# Side-chain replacements in an antibody Fv against a RecD2 helicase OB-fold protein

The target is an ATP-dependent RecD2 DNA helicase OB-fold domain-containing protein from Cyanophyceae.

Target sequence: MSTPQSVTTQQVNATPQYETIAGVVERLTFHSEESGYTVARLTRPRTTDLTTIVGSFANIQPGQTLQLTGFWRDHPQHGPQFQVVNYLSLD

Starting Fv, with each chain numbered sequentially: VH: QVQLKQSDAELVKPGASVKISCKASGYVFTFNYMHWVKQKPEQGLDWIGYIDTFNLNAKYNEKFKDKVTLTADKSSSTASMHLNSLTSEDSAVYFCKRVRGKRFYWGQGTTLTVSS VL: DILMTQSHKFMSTSVGDRVSITCKASQDISNKLAWYQQKPGRSPKVLIYSATTRVTGVPDRFTGSGSGTDFTLTISNVQSEDLTDYFCQQWYNLPLTFGVGTKLELK

Computed backbone of the complex, before any changes:
């Protein structure tokens, strides 16, 4: 179970509002060559902890600098993850 | 305000199937997992599983794998739990719940009674 | 599956007392434990997460402690509204599992 959050919303029919983060891929935890499904660890500026990212990537390698658009959520077992919707290589 | 509104109580016969629904409001439905929990009278809680409302994949507690199917409809912000081949052992209160950060949101519960 | 054991199904206390409810995991679960309160006919309410962190709005009299396999929920200065059910839940590994609960009753 992840940590509780404080949620205050004004909308009944909430529209997705994605966030953007950037960082360097530290390592891949899982990568499917067929589907592109990937779980990876990302080093972000001014953070000491690695960020877990999840998404579909055609090409992803340790050392790449990526800009990621998506949203945070709490995986029931693995804790906080950033679900990637879109990405750009900044290399 | 975040709200999880569950469908009404059900009284059904053994062998039938039922769908219990959970309509979410006040947040972006696809940003969170939806969990389902079973509580029998005077007993503890059993975790049934969750559905990833973004990619619609579900994960089940092995003890419910052949009993339960979890689905979600993004357009109506509704998660559903389908129970098949009902027996008296399925009589319970069922809850949907959503967790994000330090906040826990539960539906009001749906009572299922399986009786001849 | 990780078994969560609450050794006392019932505990008797008086308003104003201090009571400790215990929960033991069948394996090391680090601090991946939550404490719930449930009143009759109501949905569960989380009091403590990550073993020791109080949820916003939960009174200071509720304190969580422990790590690994042995966890305790302590209620100081018990109030009449506290005389209800409490149970623990681990989220270290799937399936998520709950203790069967401890009912706190008036002595």
């Amino acid at each position: 179970m992840s940590t509780p959050q404080s949620v205050t919303t004004q909308q009944v029919n909430a529209t997705p509002q994605y966030e953007t983060i950037a960082g360097v891929v530290e390592r891949l935890t899982f990568h499917s060559e067929e589907s592109g499904y990937t779980v990876a660890r990302l080093t972000r500026p001014r953070t000491t902890d690695l960020t877990t990212i999840v998404g579909s990537f055609a090409n992803i390698q340790p050392g790449q600098t990526l800009q990621l658009t998506g949203f945070w959520r709490d995986h029931p077992q693995h804790g906080p993850q950033f679900q990637v919707v879109n990405y750009l290589s900044l290399d | 305000q975040v709200q999880l509104k569950q469908s009404d109580a059900e009284l059904v016969k053994p062998g039938a199937s039922v769908k219990i629904s959970c309509k979410a409001s006040g947040y972006v439905f696809t940003f969170n997992y939806m969990h389902w929990v079973k509580q029998k009278p005077e007993q503890g809680l059993d975790w049934i599983g969750y559905i990833d409302t973004f990619n619609l994949n579900a994960k089940y507690n092995e003890k419910f794998k052949d009993k339960v199917t979890l689905t979600a409809d993004k357009s109506s912000s509704t998660a559903s739990m389908h129970l098949n081949s009902l027996t008296s052992e399925d009589s319970a209160v069922y809850f949907c719940k959503r967790v994000r950060g330090k906040r826990f949101y539960w539906g009001q519960g749906t009572t299922l009674t399986v009786s001849s | 599956d990780i078994l969560m054991t609450q050794s006392h199904k019932f505990m008797s206390t008086s308003v104003g007392d201090r009571v400790s409810i215990t929960c033991k995991a069948s394996q090391d679960i680090s601090n991946k434990l939550a404490w719930y309160q449930q009143k009759p006919g109501r949905s569960p309410k989380v009091l403590i997460y990550s073993a020791t962190t109080r949820v916003t709005g939960v009174p200071d009299r509720f304190t969580g402690s422990g790590s690994g396999t042995d966890f305790t929920l302590t209620i100081s200065n018990v109030q009449s509204e506290d005389l209800t059910d409490y149970f623990c839940q681990q989220w270290y590994n799937l399936p998520l599992t709950f203790g069967v609960g401890t009912k706190l009753e008036l002595k």

Every structure and binding effect described here is predicted by computation rather than measured.

## Heavy-chain contacts near P76

Trial 1 is H:Y50->P/H:K102->F/H:Y105->F (H: and L: mark the binder's heavy and light chains, and unprefixed residues are the target's). H:Y50, in CDR-H2, hydrogen-bonds to H75 and rests against P76, while the two CDR-H3 residues make no lasting contact. With these replacements in place, predicted binding stays about level, and the starting design remains the baseline. The pose shifts, H:P50 keeps only the P76 contact, and neither phenylalanine engages the target. The hydrogen bond to H75 may therefore be dispensable.

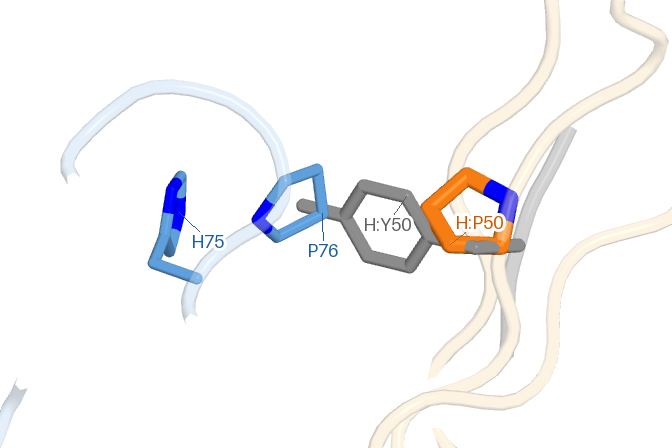
H:Y50->P beside H75 and P76, with the old side chain in gray, the new one in orange and target residues in blue. Dashes in these pictures mark polar contacts in a single prediction; the discussion ignores those that don't recur across predictions.

Trial 2 is H:Y33->Q/H:F104->W. H:Y33, in CDR-H1, lies against R73, D74, H75 and P76, whereas H:F104, in CDR-H3, has no stable contact. Predicted affinity is diminished versus the baseline. No reliable pose emerges, so new contacts cannot be assigned. A flexible, polar glutamine probably covers this stretch less well than a flat ring, although the bulkier tryptophan could also disturb CDR-H3.

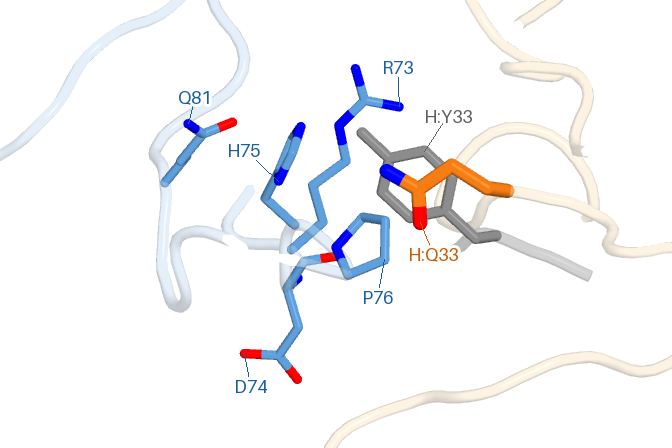
H:Y33->Q with R73, D74, H75 and P76.

## The CDR-H3 backbone and peripheral positions

Trial 3 is H:V28->K/H:G101->V/L:N93->T. H:V28, in CDR-H1, touches P16. The backbone of H:G101, in CDR-H3, hydrogen-bonds to D74, and L:N93, in CDR-L3, hydrogen-bonds to Q77. This binder is predicted to bind more weakly than the baseline and is set aside. Its placement on the target is uncertain. Three contacting residues change together, so the loss cannot be traced to any one.

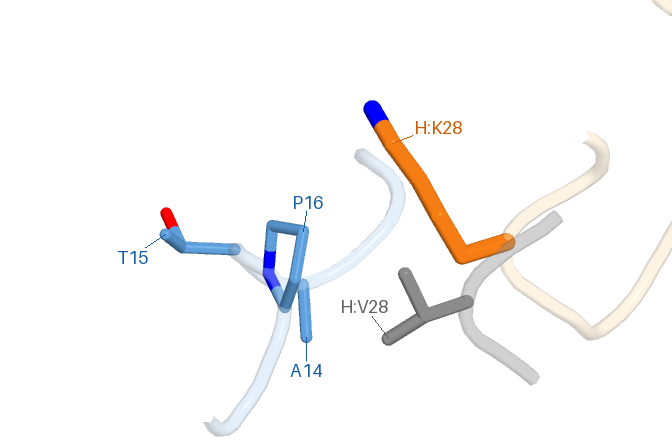
H:V28->K with A14, T15 and P16.

Trial 4 is H:G26->V/H:G101->V/L:V55->I. H:G26, in CDR-H1, grazes T9 and V12, H:G101 makes its backbone bond to D74, and L:V55, in CDR-L2, has no persistent contact. The variant's computed binding is judged worse than the baseline's, and it too is dropped. Again the pose is unresolved. H:G101->V is common to trials 3 and 4, which suggests that a branched side chain crowds the site or restricts a backbone shape open to glycine. The same argument could apply to H:G26.

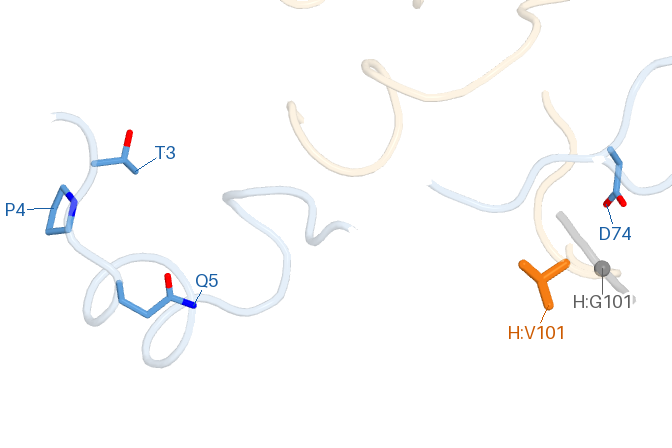
H:G101->V with T3, P4, Q5 and D74.

## CDR-H1 along P16 and F71

Trial 5 is H:F31->M/H:Y33->F. Both are in CDR-H1, where H:F31 sits against P16, Y18 and F71, and H:Y33 spans R73 through P76. With the pair in place, predicted binding rises, and this variant becomes the baseline. In a shifted pose, H:M31 retains all the partners of the phenylalanine, while H:F33 keeps R73, H75 and P76 but leaves D74. Flexible methionine may fit the nonpolar patch more closely. Read with trial 2, the result suggests that the ring of H:Y33 matters more than its hydroxyl, though neither replacement is tested alone.

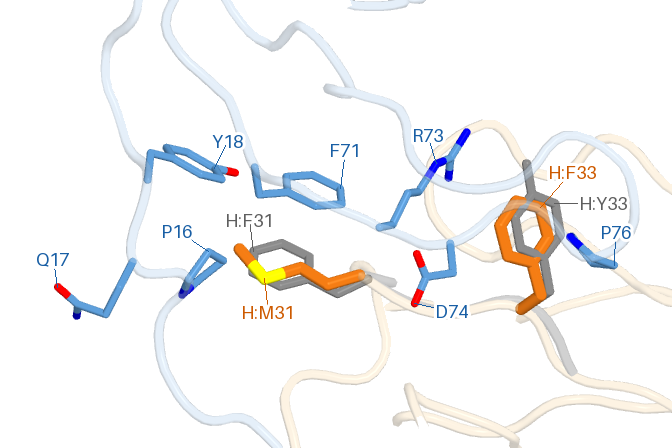
H:F31->M/H:Y33->F with P16, Y18, F71, R73, D74 and P76.

Trial 6 is H:V28->Y/H:T30->G. In this baseline H:V28 contacts A14 and P16, and H:T30, in the same loop, only brushes F71. Predicted affinity improves over the baseline, and both replacements are carried forward. The pose moves so that H:Y28 extends along N13, A14, T15 and P16, and the backbones of H:G26 and H:Y27 gain hydrogen bonds to N13. H:G30 remains marginally in touch with F71. The larger ring plausibly gives this target loop a broad surface to lie on, and glycine may help CDR-H1 adjust.

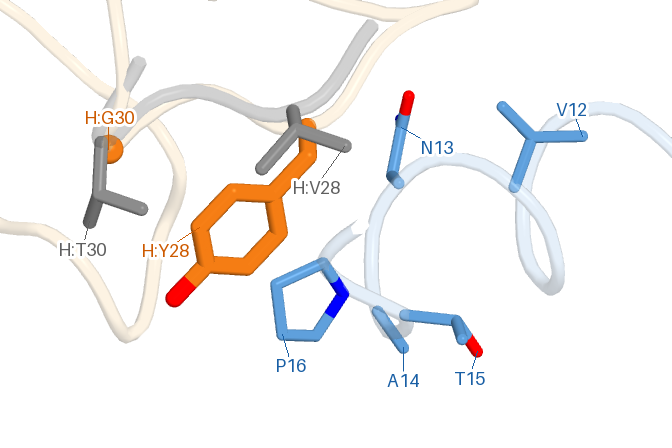
H:V28->Y/H:T30->G with V12, N13, A14, T15 and P16.

## The strands at F71, R73 and V85

Trial 7 is H:N32->D/H:F54->Y/H:K59->M. H:N32, in CDR-H1, just reaches R73. In CDR-H2, H:F54 lies on F71, Q83 and V85, and H:K59 has no stable contact. This binder is expected to bind more strongly than the baseline, which it replaces. The contacts at all three positions are unchanged, and the bond from L:N93 to Q77 is lost, so contacts do not explain the gain. Adding an acid and removing a lysine may make the binder more complementary to the positive charge of R73.

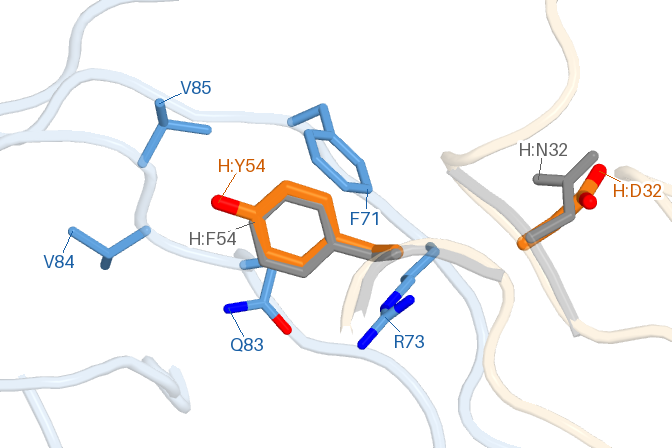
H:F54->Y/H:N32->D with F71, R73, Q83, V84 and V85.

Trial 8 is H:Y28->A/H:D32->T/H:Y54->R. H:Y28 now covers A14, T15 and P16, H:D32 grazes R73, and H:Y54 rests on F71, Q83 and V85. Against the baseline, the variant's modelled binding is judged far worse, and it is discarded. No dependable pose is found. Alanine offers little surface to P16, threonine removes a negative charge near R73, and arginine brings a positive one to a largely nonpolar patch. Any of these could contribute.

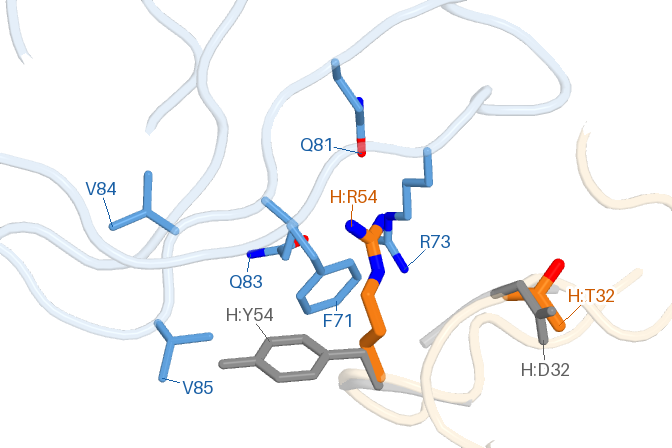
H:Y54->R/H:D32->T laid onto the baseline pose, with F71, R73, Q83 and V85.

## CDR-H3 and the surroundings of P76

Trial 9 is H:Y50->F/H:R100->Y. H:Y50 still bonds to H75 and contacts P76, while H:R100, in CDR-H3, lightly touches W72 and R73. With these replacements, predicted binding rises, giving a new baseline. H:F50 contacts only P76, and H:Y100 has no consistent partner. As in trial 1, losing the H75 bond appears tolerable, which points to nonpolar contact with proline as the main role of H:50. Removing the arginine may also relieve repulsion from R73.

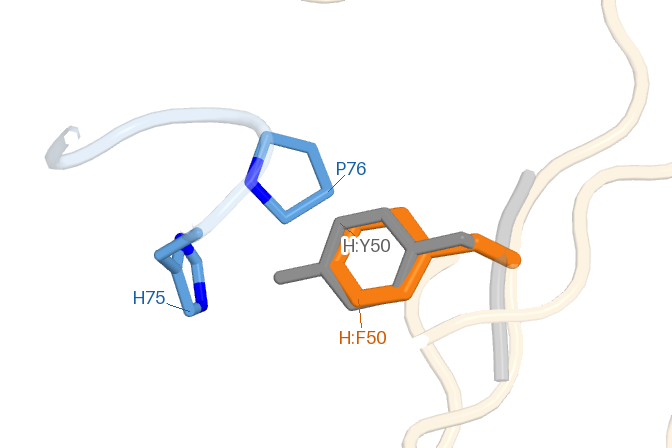
H:Y50->F with H75 and P76.

Trial 10 is H:V99->I/H:Y100->D. Neither CDR-H3 residue holds a steady contact with the target. Predicted affinity is improved over the baseline, and the pair is kept. The new side chains also lack stable contacts, but L:L94, in CDR-L3, now rests on P76. The effect seems indirect, perhaps through loop shape or charge. The progression at H:100 from arginine to tyrosine to aspartate fits a preference for negative charge near R73, although each step comes with another replacement.

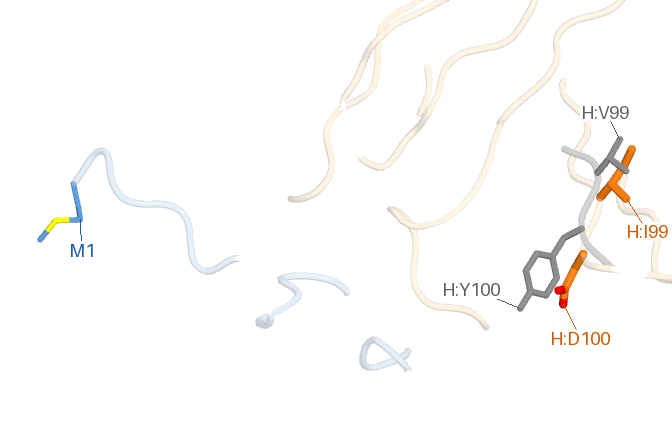
H:Y100->D/H:V99->I with the target's M1.

## Aromatic residues of CDR-H1 and CDR-H2

Trial 11 is H:Y28->L/H:F29->I/H:Y54->R. H:Y28 lies along A14 to P16, its neighbor H:F29 makes no lasting contact, and H:Y54 covers F71, Q83 and V85. This binder is predicted to bind far more weakly than the baseline and is not retained. Its pose cannot be established. As in trial 8, both contacting tyrosines are lost together, so their roles cannot be separated. Replacing H:F29 may additionally weaken the loop's internal support.

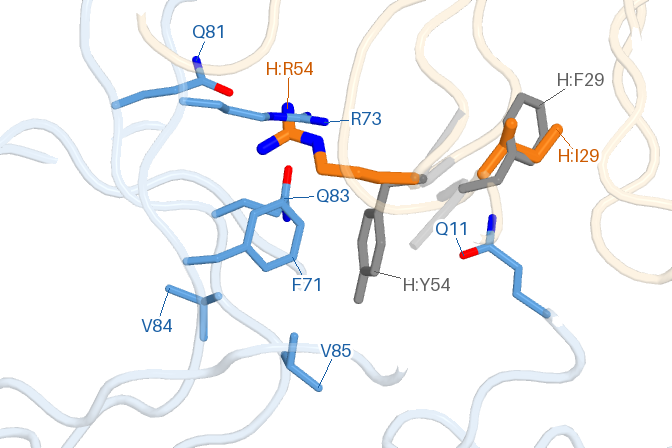
H:Y54->R/H:F29->I laid onto the baseline pose, with F71, R73, Q83 and V85.

Trial 12 is H:Y27->W/H:Y28->K/L:L94->R. H:Y27, in CDR-H1, skims N13, H:Y28 contacts A14, T15 and P16, and L:L94 touches P76 and Q77. The variant's computed binding is judged far worse, so the baseline stands. In an altered pose, H:W27 still only skims N13, and H:K28 keeps P16 alone. L:R94 contacts and hydrogen-bonds to Q77 but leaves P76, and H:Y54 loses V85. The added hydrogen bond apparently cannot offset the packing lost across the interface.

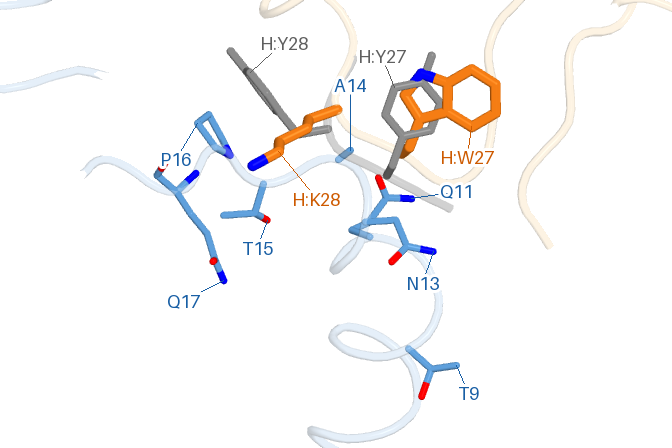
H:Y28->K/H:Y27->W with N13, A14, T15 and P16.

## Positions around R73

Trial 13 is H:G30->Q/H:D52->G. H:G30 has no stable contact in this baseline, and H:D52, in CDR-H2, forms a salt bridge with R73. With both replacements in place, predicted binding falls sharply, and neither is kept. The complex has no trustworthy pose. Loss of the charge partner for R73 is the simplest explanation, though glutamine could also constrain CDR-H1.

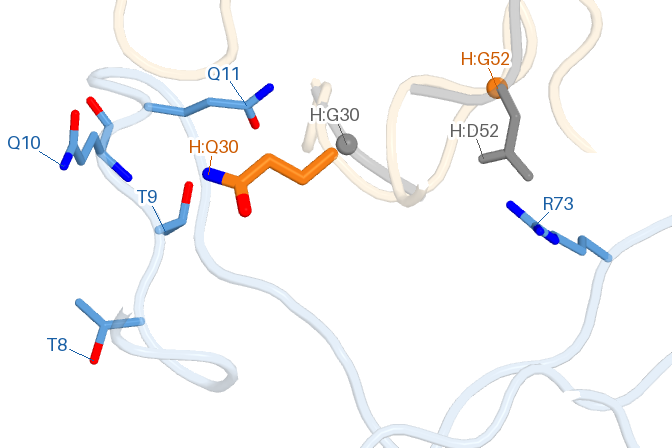
H:D52->G/H:G30->Q laid onto the baseline pose, with Q10, Q11 and R73.

Trial 14 is H:M31->I/H:D32->N/H:H35->N, all in CDR-H1. H:M31 contacts P16, Y18 and F71, H:D32 grazes R73, and H:H35 touches P76. Predicted affinity is greatly diminished versus the baseline, which stays unchanged. H:I31 keeps P16 and F71 but loses Y18, H:N32 brushes R73 and D74, and H:N35 retains P76. H:Y54 leaves V85 and L:L94 leaves P76. Meanwhile H:F33 and H:I99 gain contact with D74, and the H:G101 backbone regains its bond to that residue. These D74 contacts do not appear to compensate. Isoleucine may lack the reach of methionine or phenylalanine, and the charge near R73 is also lost.

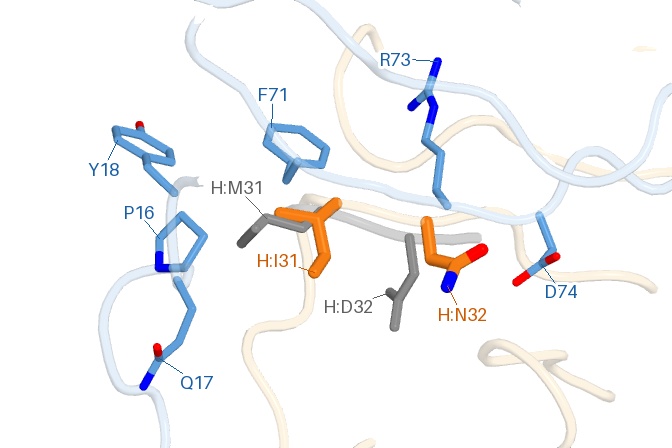
H:M31->I/H:D32->N with P16, Y18, F71, R73 and D74.

Trial 15 is H:G30->A/H:F50->Y/H:D52->T. H:G30 has no lasting partner, H:F50 rests on P76, and H:D52 pairs with R73. This binder is expected to bind far more weakly than the baseline and is set aside. No reliable pose is obtained. Earlier baselines accommodate both H:Y50 and a threonine at H:30, so the missing salt bridge is the likeliest cause. However, both trials that remove H:D52 also replace H:G30.

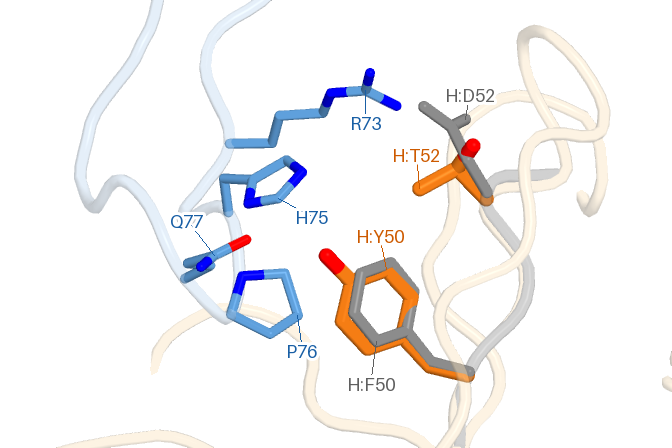
H:F50->Y/H:D52->T laid onto the baseline pose, with R73, H75, P76 and Q77.

## The complete interface

The best design overall is that of trial 10, which accumulates the replacements of trials 5, 6, 7, 9 and 10. Its predicted binding is far better than that of the starting Fv, and its interface is modelled with confidence.

Final Fv: VH: QVQLKQSDAELVKPGASVKISCKASGYYFGMDFMHWVKQKPEQGLDWIGFIDTYNLNAMYNEKFKDKVTLTADKSSSTASMHLNSLTSEDSAVYFCKRIDGKRFYWGQGTTLTVSS VL: DILMTQSHKFMSTSVGDRVSITCKASQDISNKLAWYQQKPGRSPKVLIYSATTRVTGVPDRFTGSGSGTDFTLTISNVQSEDLTDYFCQQWYNLPLTFGVGTKLELK

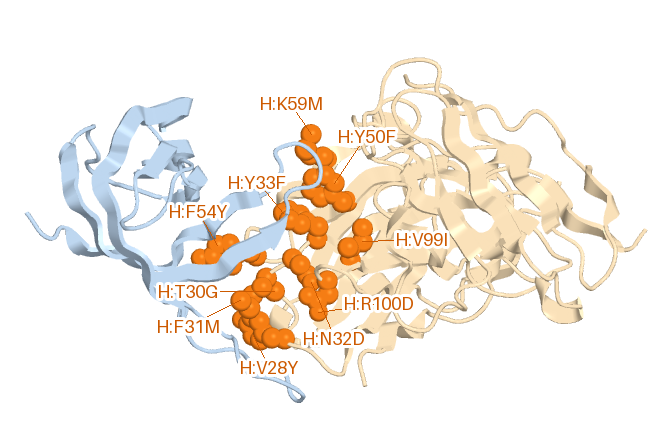
The final complex, with the target in pale blue, the binder in pale orange and side chains that differ from the start as orange spheres.

The predictions favor a mostly aromatic and nonpolar heavy-chain surface with an acidic anchor, although every preference is inferred from combined replacements. They favor a broad ring at H:28 along A14 to P16, and a nonpolar side chain at H:31, preferably methionine, that reaches Y18 as well as P16 and F71. H:54 suits an aromatic ring over F71, Q83 and V85. Around P76, the favored residues are H:F33, which also covers R73 and H75, together with H:H35, H:F50 and L:L94. Both L:L94 and H:M59 lie against Q77 in the final model.

For R73, the predictions favor the salt bridge from H:D52, with possible longer-range help from H:D32 and H:D100. Hydrogen bonds to H75, Q77 and D74 appear less important than this charge pair and the surrounding packing. The changes to avoid, on these predictions, are removing the acid at H:52, putting basic residues at H:28, H:54 or L:94, giving up the rings at H:28 or H:33, and placing valine at H:101.